User: The target is a bacterial transposase IS801/IS1294 domain-containing protein.

Target sequence: MTERAAHLVDAVVPRVPVRQWVLTVPHRLRYQMAWNHGLSRAVLGVYTRALGDVYARGARARGIEGGQTGMVTALQRAGGALNTNVHFHTLALDGVFTEEPGGALAFHPAPGPSDAEVATALATIRQRVQRLLVCRGLEPAGEATGPADRLAEESPVLAEIVGAFS

Starting nanobody, numbered sequentially: QVQLQESGGGLVQPGSSLRLSCAASGFDFSGYSMAWVRQAPGKGPEWVSSIFAILGFTWYATSVKGRFSISRDNPSKTLYLQMNSLRPEDSAVYYCARLEMVGYIFRIDYRGQGTQVTVSS

A model of the two together, with the target as the first chain:
């Protein structure tokens, strides 16, 4: 093997743990999101920010300040009959990056999320989505304070550990 | 050998946009994570943004998140930095950098000559 080939192999195999997150969109939102791409992007923003906060807060609890993760999210349809089940699927780097002295960027793996952290993230997503719908005139303001339990009942967050790189 | 050539800098007013490009050669571009770093006069280097070889994940420094966007085009071996809503504090020499990972640490192993960005009113 030449010196160049050996160097290429060594450089091409980065191993950073990755975790899959899934949010199932409630039936009530699917029609509105299908006809309103601005709403879809806004809901995506709420979801991805809440996930980012999970990683940032978890890192702070471990003494790591200023950590941020990276993620890629796709909207997936799980097909049935005339209805499409809509999921946000996220692949997240399962930890945070920090800038280190000497010009390095260090990755700090996260422990698996606790049930409480997942529940808090879901509650945050539910509340922010309700506010978003009220602000856009898609739900009355009184219902935004009241319907949080109904939205939670229909929007489970499924966290699945994918340890392909650990 | 490894070469990184930045371009697209210039003098602009606050609120303007610029797009930086970095032409890469001499290595398997698609296999490497890449970064933009910047250095203002009298200051140390500052990480701006990274784009990772794995799945194209991106990272941004807090000071630029929401304003800057990193991207890459693997067929053309080109790295980009779109800089919007530029501020005077963004003035610096911007370097394109190749990253090497050892354990969980990413370090710059090669960088270009840099391109000057100056934001002044």
């Amino acid at each position: 093997m030449t010196e160049r080939a050996a160097h290429l192999v060594d450089a091409v195999v980065p191993r950073v743990p990755v975790r899959q997150w899934v949010l199932t969109v409630p039936h009530r939102l699917r029609y509105q999101m299908a006809w309103n791409h601005g709403l879809s992007r806004a809901v995506l923003g709420v979801y991805t920010r809440a996930l980012g906060d999970v990683y940032a807060r978890g890192a702070r609890a471990r003494g790591i300040e200023g950590g941020q993760t990276g993620m890629v999210t796709a909207l997936q349809r799980a097909g049935g009959a005339l209805n499409t089940n809509v999921h946000f699927h996220t692949l997240a780097l399962d930890g945070v990056f920090t800038e280190e002295p000497g010009g390095a960027l260090a990755f700090h793996p996260a422990p698996g999320p606790s049930d409480a952290e997942v529940a808090t993230a879901l509650a945050t997503i539910r509340q922010r989505v309700q506010r978003l719908l009220v602000c856009r005139g898609l739900e009355p303001a009184g219902e935004a304070t009241g319907p949080a339990d109904r939205l939670a009942e229909e929007s489970p967050v499924l966290a699945e550990i994918v340890g392909a790189f650990s | 050998q490894v070469q990184l050539q930045e371009s697209g800098g210039g003098l602009v007013q606050p609120g303007s946009s610029l797009r930086l490009s970095c032409a890469a050669s001499g290595f398997d571009f698609s296999g490497y994570s890449m970064a933009w770093v910047r250095q203002a006069p009298g200051k140390g280097p500052e990480w701006v943004s990274s784009i990772f070889a794995i799945l194209g994940f991106t990272w941004y420094a807090t000071s630029v998140k929401g304003r800057f966007s990193i991207s890459r085009d693997n067929p053309s071996k080109t790295l980009y930095l779109q800089m919007n809503s530029l501020r005077p504090e963004d003035s610096a020499v911007y370097y394109c950098a190749r990253l090497e990972m050892v354990g969980y640490i990413f370090r710059i192993d090669y960088r270009g000559q840099g391109t000057q960005v100056t934001v002044s009113s």

Model: All structures and binding effects here are model predictions, not experimental findings.

User: Binder T58 grazes target T69 and G70, and binder R107 rests on target A104. How would T58S+R107V change the interaction?

Model: It is predicted to weaken it. No reliable pose emerges, so contacts cannot show which shortened side chain matters.

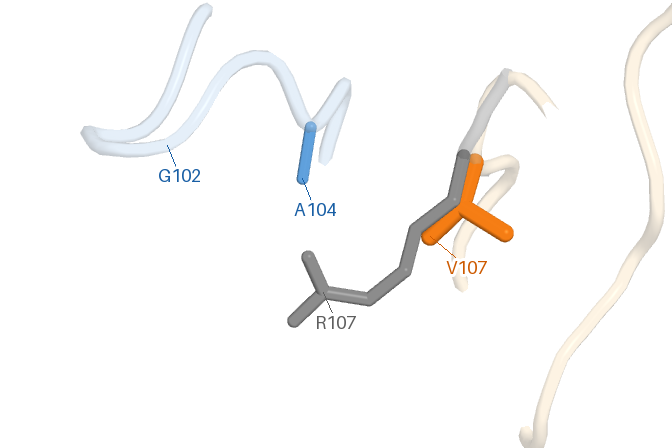
R107V overlaid on the parent pose near target G102 and A104, with the old side chain gray, the new orange and the target blue. In every panel, a dashed line is a polar contact in that particular model; the text follows the consensus of the predictions, so the two can differ.

User: Binder Y32 brushes target A11, while binder W59 lies against target Q68, F97 and L105. Is binding increased, decreased or unchanged by Y32L+W59S?

Model: Decreased, in the prediction, and the pose is uncertain. Serine probably cannot cover the largely hydrophobic patch under tryptophan, though Y32L may contribute.

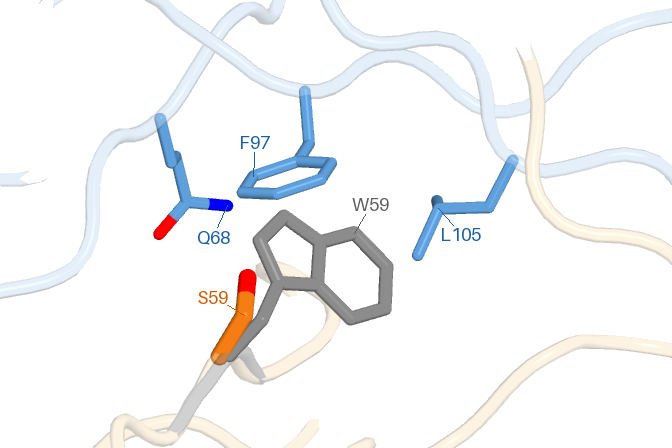
W59S overlaid on the parent pose, with target Q68, F97 and L105.

User: Binder F57 contacts target V72, L91 and L93; binder T58 grazes target T69 and G70; binder M101 meets target P14, R15 and V16. Does F57I+T58L+M101Q compromise binding?

Model: No, it is a large predicted improvement and becomes the parent sequence. I57 sits against target G70, M71 and L93, L58 forms a backbone hydrogen bond with target M71, and Q101 keeps target P14, although binder Y104 loses target P17. The smaller isoleucine may let CDR2 pair with the target strand, but no mutation is isolated.

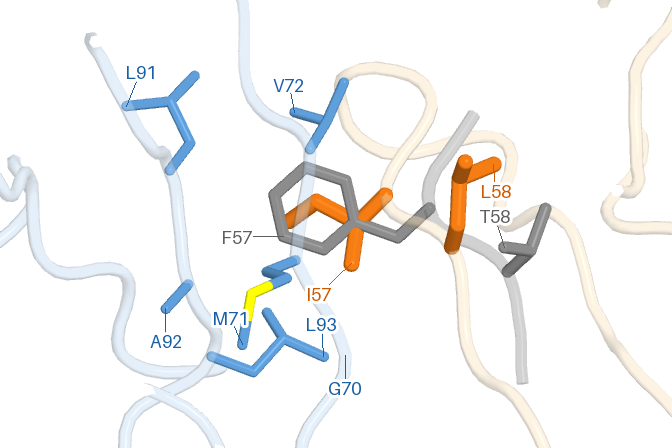
F57I+T58L beside target G70, M71, V72, L91 and L93.

User: Binder G56 skims target V72. Binder Y104 touches target V16, F107 and P109, pairing backbones with F107. Good or bad for binding: G56H+Y104N?

Model: Bad, as modelled. H56 still only skims target V72. N104 keeps its hold on target F107 but loses V16 and P109, suggesting that the aromatic ring supplies useful coverage.

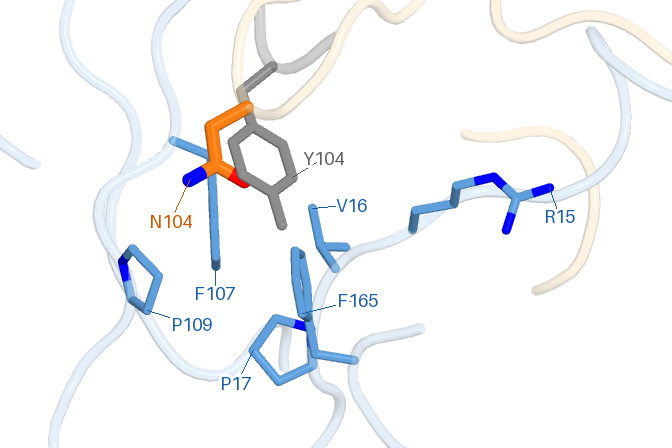
Y104N beside target V16, P17, F107 and P109.

User: Binder A53 has no stable contact, and binder L55 leans on target L91. How does A53G+L55A affect the thermodynamic favourability of binding?

Model: It is predicted to rise, and both mutations carry forward. G53 brushes target A11 and V12, while A55 nestles against V12 with a backbone hydrogen bond. Binder F52, I54 and I57 gain target P14, A11 and L91, respectively. Smaller residues plausibly let the loop settle closer.

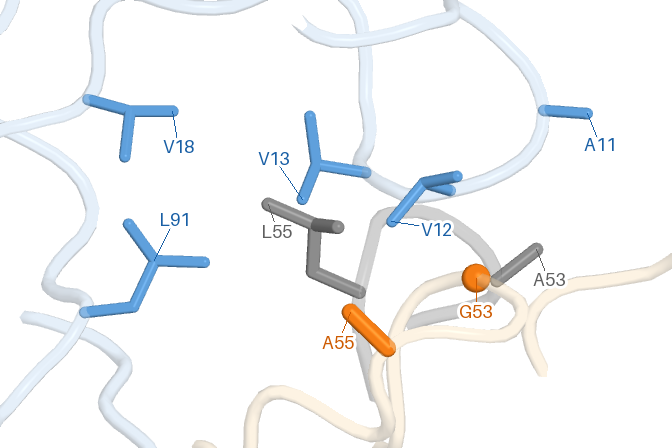
A53G+L55A near target A11, V12, V13 and L91.

User: Binder L58 pairs backbones with target M71, and binder Q101 now lies along target R15, hydrogen-bonding to its backbone. How would L58T+Q101M change the interaction?

Model: It is expected to weaken it greatly, leaving no dependable pose. Methionine lacks glutamine's hydrogen-bonding amide and threonine is less hydrophobic than leucine, so either reversion could be responsible.

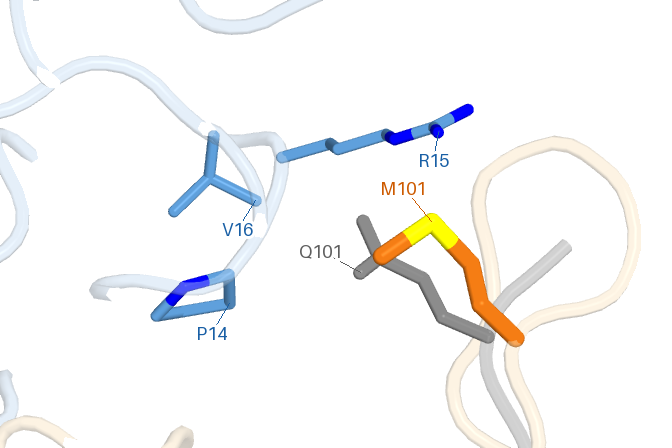
Q101M overlaid on the parent pose, with target P14, R15 and V16.

User: Binder I57 nestles among target V13, G70, M71, V72, L91 and L93, while binder R107 grazes target A104. How would you classify I57L+R107I?

Model: Predicted binding is sharply decreased, with the pose unresolved. This hydrophobic pocket may prefer isoleucine's branching, although R107I could also be costly.

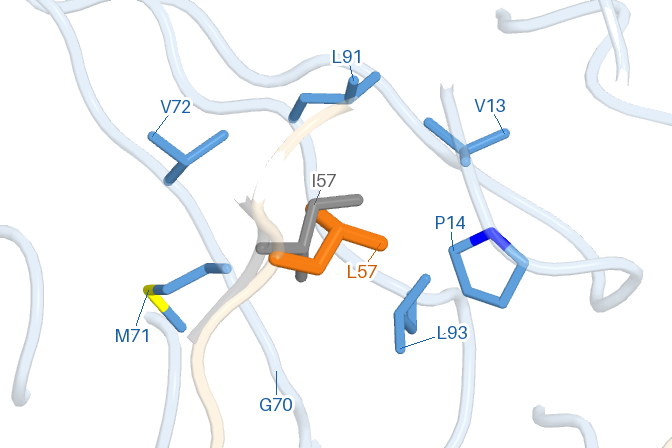
I57L overlaid on the parent pose, among target V13, M71, V72, L91 and L93.

User: Binder S33 and I108 make no lasting target contact. Does S33H+I108K compromise binding?

Model: No, predicted binding improves, making this the parent sequence. H33 reaches target P14 and K108 hydrogen-bonds to the backbone of target G103, though binder W47 loses its packing there. Either a ring against proline or an amine beside a carbonyl could explain the gain.

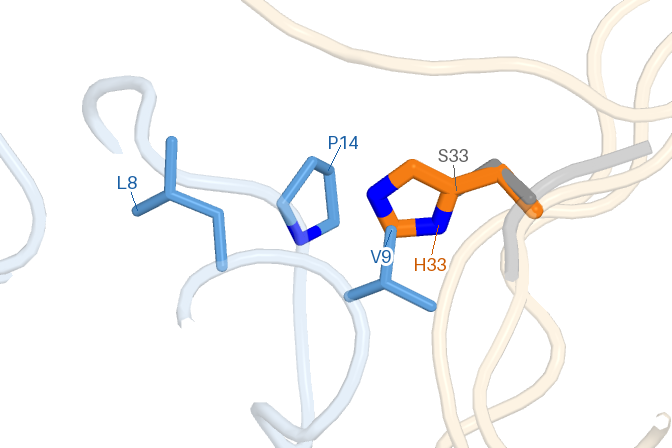
S33H near target L8, V9 and P14.

User: Binder H33 touches target P14, while binder Q101 and K108 bond to the backbones of target R15 and G103, respectively. Good or bad: H33S+Q101R+K108P?

Model: Bad for predicted binding. S33 loses its contact, R101 brings positive charge against target R15, and P108 merely brushes target G103. Binder A55 and I57 also lose packing with target V12 and V72. Repulsion and lost hydrogen bonds may both contribute.

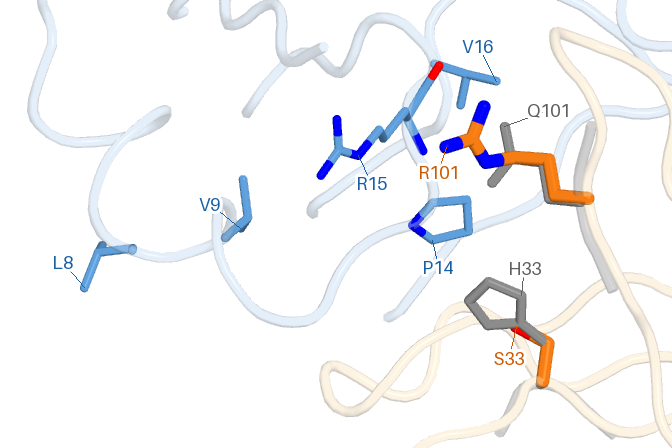
H33S+Q101R near target P14, R15 and V16.

User: Binder Y32 now lacks a stable contact, and binder S50 skims target L105. What does Y32F+S50G do to the favourability of binding?

Model: It is computed to stay about the same, so the parent sequence stands. Neither new residue engages the target, though binder W47 regains packing with target G103. Both hydroxyls seem dispensable.

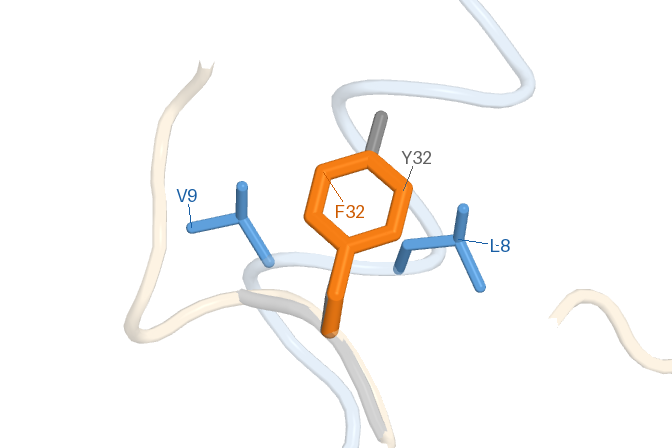
Y32F near target L8 and V9.

User: Binder F52 contacts target P14, L93 and F97. Binder Y104 covers target V16, P17, F107 and P109. How would F52D+Y104T change the interaction?

Model: It would weaken it severely, according to the prediction, and no trustworthy pose remains. Removing aromatic rings and putting a carboxylate against hydrophobic residues are both plausible causes.

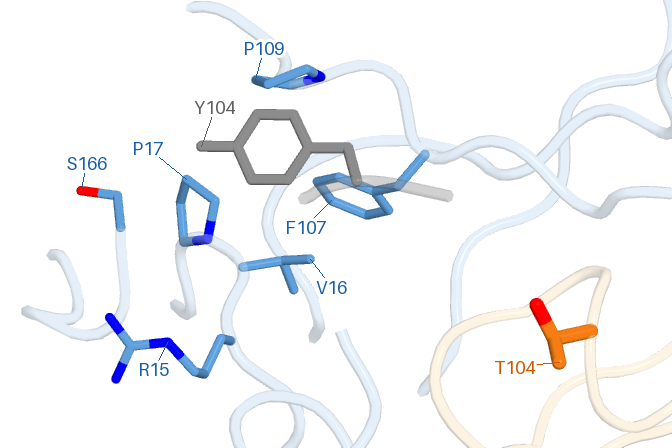
Y104T overlaid on the parent pose, with target V16, P17, F107 and P109.

User: Binder F52 meets target P14, L93 and F97, binder I54 touches and pairs backbones with target V12, and binder V102 has no steady partner. How would you classify F52V+I54L+V102Y?

Model: Modelled binding is greatly decreased. The pose shifts and none of the new residues holds a contact. Binder A55 loses target V12, and binder F106 loses target V16. Valine may be too short to replace phenylalanine, though the other mutations could matter.

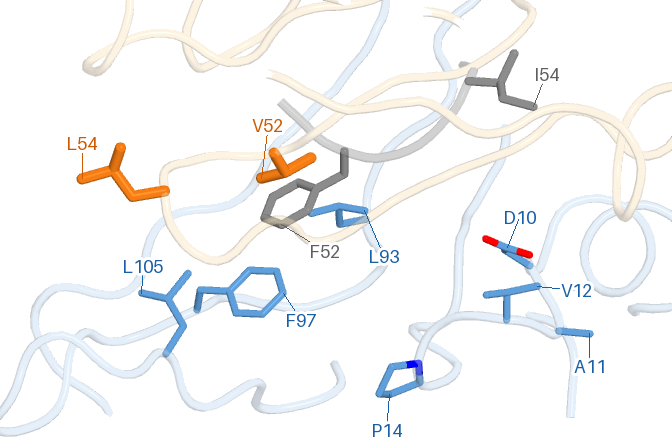
F52V+I54L near target V12, P14, L93 and F97.

User: Binder L58 pairs with the backbone of target M71, while binder E100 has no persistent contact. Does L58Y+E100D compromise binding?

Model: Yes, heavily, in the prediction. Bulky tyrosine might disturb the strand pairing, but without a reliable pose the cause stays open.

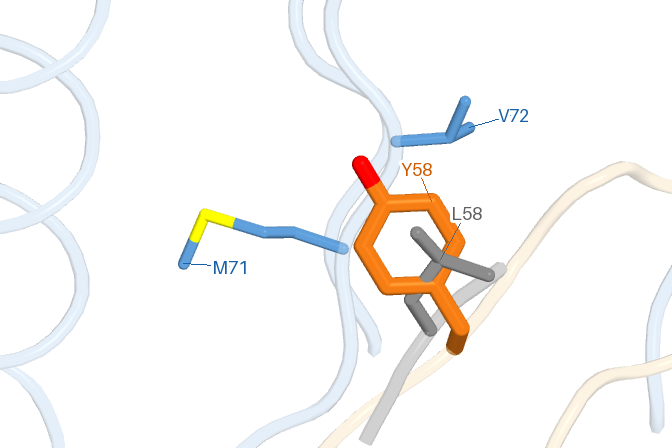
L58Y overlaid on the parent pose, beside target M71 and V72.

User: Binder I57 fills the pocket around target V72, L91 and L93, and binder Y104 spans target V16, P17, F107 and P109. Good or bad: I57V+Y104V?

Model: Very bad for predicted binding, with no convincing pose. Valine is hydrophobic but probably too small at one or both sites.

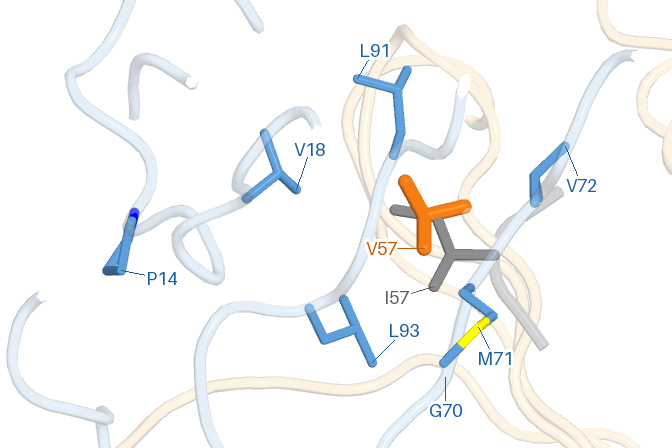
I57V among target G70, M71, V72, L91 and L93.

User: Starting from those same contacts, how does I57H+Y104A affect the favourability of binding?

Model: It is predicted to fall steeply, and the placement is uncertain. Polar histidine likely suits the hydrophobic pocket poorly, while alanine removes tyrosine's ring; their effects cannot be separated.

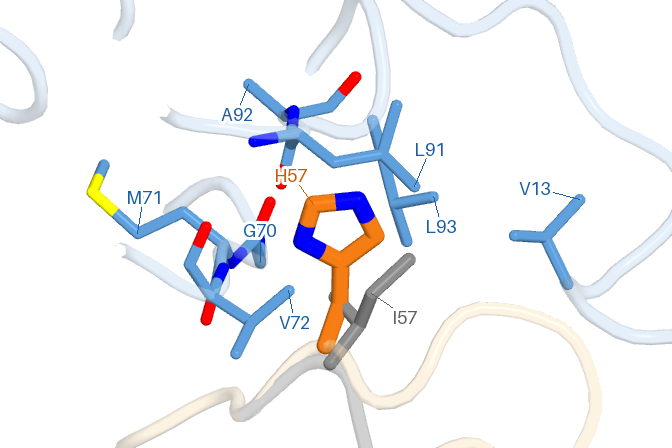
I57H overlaid on the parent pose, among target V13, V72, L91 and L93.

User: Binder G56 lightly touches target V72, and binder E100 has no steady partner. How would G56L+E100I change the interaction?

Model: It is expected to weaken it. L56 only grazes target M71 and V72, I100 gains nothing, and binder A55 loses its hydrogen bond and packing with target V12. Glycine may permit a loop shape that larger residues resist.

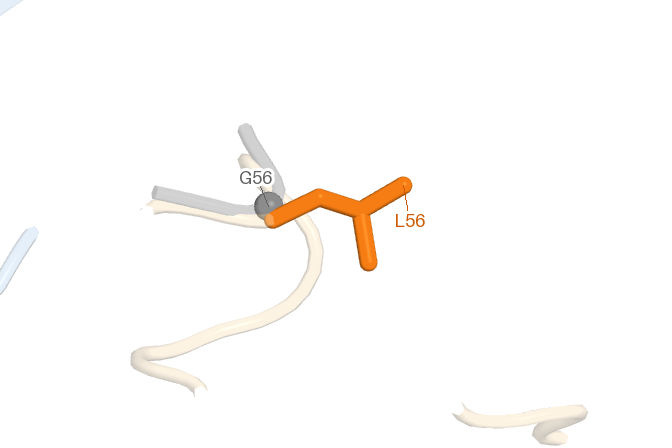
G56L, with no target residue close enough to draw.

User: Binder G31 brushes target V9, and binder H33 meets target P14. Binder W59 covers target Q68, F97 and L105, bonding to Q68's backbone. How would you classify G31M+H33F+W59Y?

Model: Predicted binding is decreased. M31 reaches target V12, and F33 contacts target V12, V13 and P14. Y59 keeps the packing but loses the hydrogen bond. Binder W47 trades its bond to target G103 for packing, and binder A55 loses packing with target V12. The added hydrophobic contact apparently fails to offset these losses.

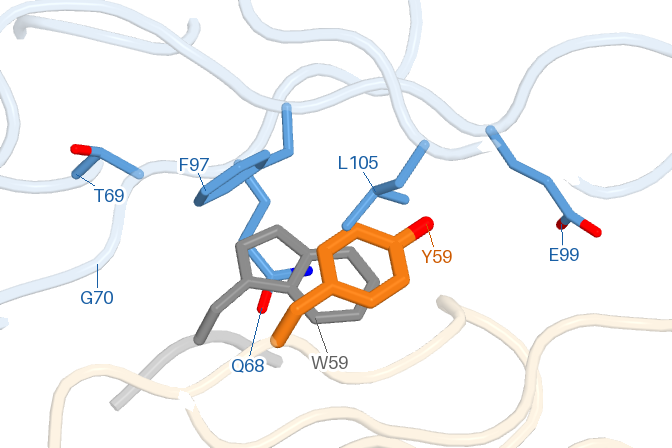
W59Y beside target Q68, F97 and L105.

User: Binder G53 skims target A11 and V12, while binder L99 has no stable contact. Does G53P+L99Y compromise binding?

Model: Yes, the predicted loss is large, and the pose shifts. P53 brushes target V12, while Y99 contacts target L105 and bonds to the backbone of target G103. Binder W47 loses its bonds to target E99 and G103, binder H33 leaves target P14, and binder E46 approaches the similarly charged target E99. Proline's rigidity or tyrosine's bulk may displace the nanobody.

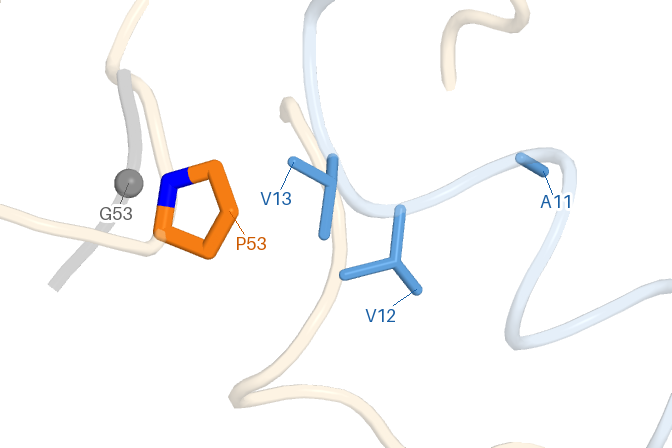
G53P near target A11, V12 and V13.

User: Which design is best overall, and what does this target want?

Model: The best carries S33H+A53G+L55A+F57I+T58L+M101Q+I108K. It is predicted to bind far better than the start, with a confidently modelled interface.

Final sequence: QVQLQESGGGLVQPGSSLRLSCAASGFDFSGYHMAWVRQAPGKGPEWVSSIFGIAGILWYATSVKGRFSISRDNPSKTLYLQMNSLRPEDSAVYYCARLEQVGYIFRKDYRGQGTQVTVSS

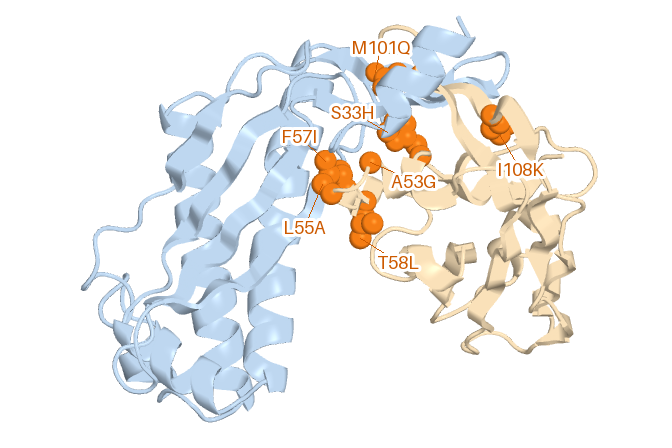
The final complex, with the target pale blue, the binder pale orange and side chains that differ from the start as orange spheres.

The predictions favor backbone pairing supported by well-fitted hydrophobic side chains. Binder I54 and A55 pair with target V12, binder L58 with target M71, and binder Y104 and F106 with target F107 and L105.

On the binder, they favor isoleucine at 57, leucine at 58, aromatic F52, W59, Y104 and F106, small residues at 53, 55 and 56, and H33 against target P14. Binder W47, Q101 and K108 add hydrogen bonds to the target backbone, while binder T62 and K65 bond to target Q68.

Because mutations come in groups, individual preferences remain inferences. The predictions argue against shrinking the binder's interface aromatics, reshaping I57, crowding or stiffening CDR2, and placing positive charge beside target R15.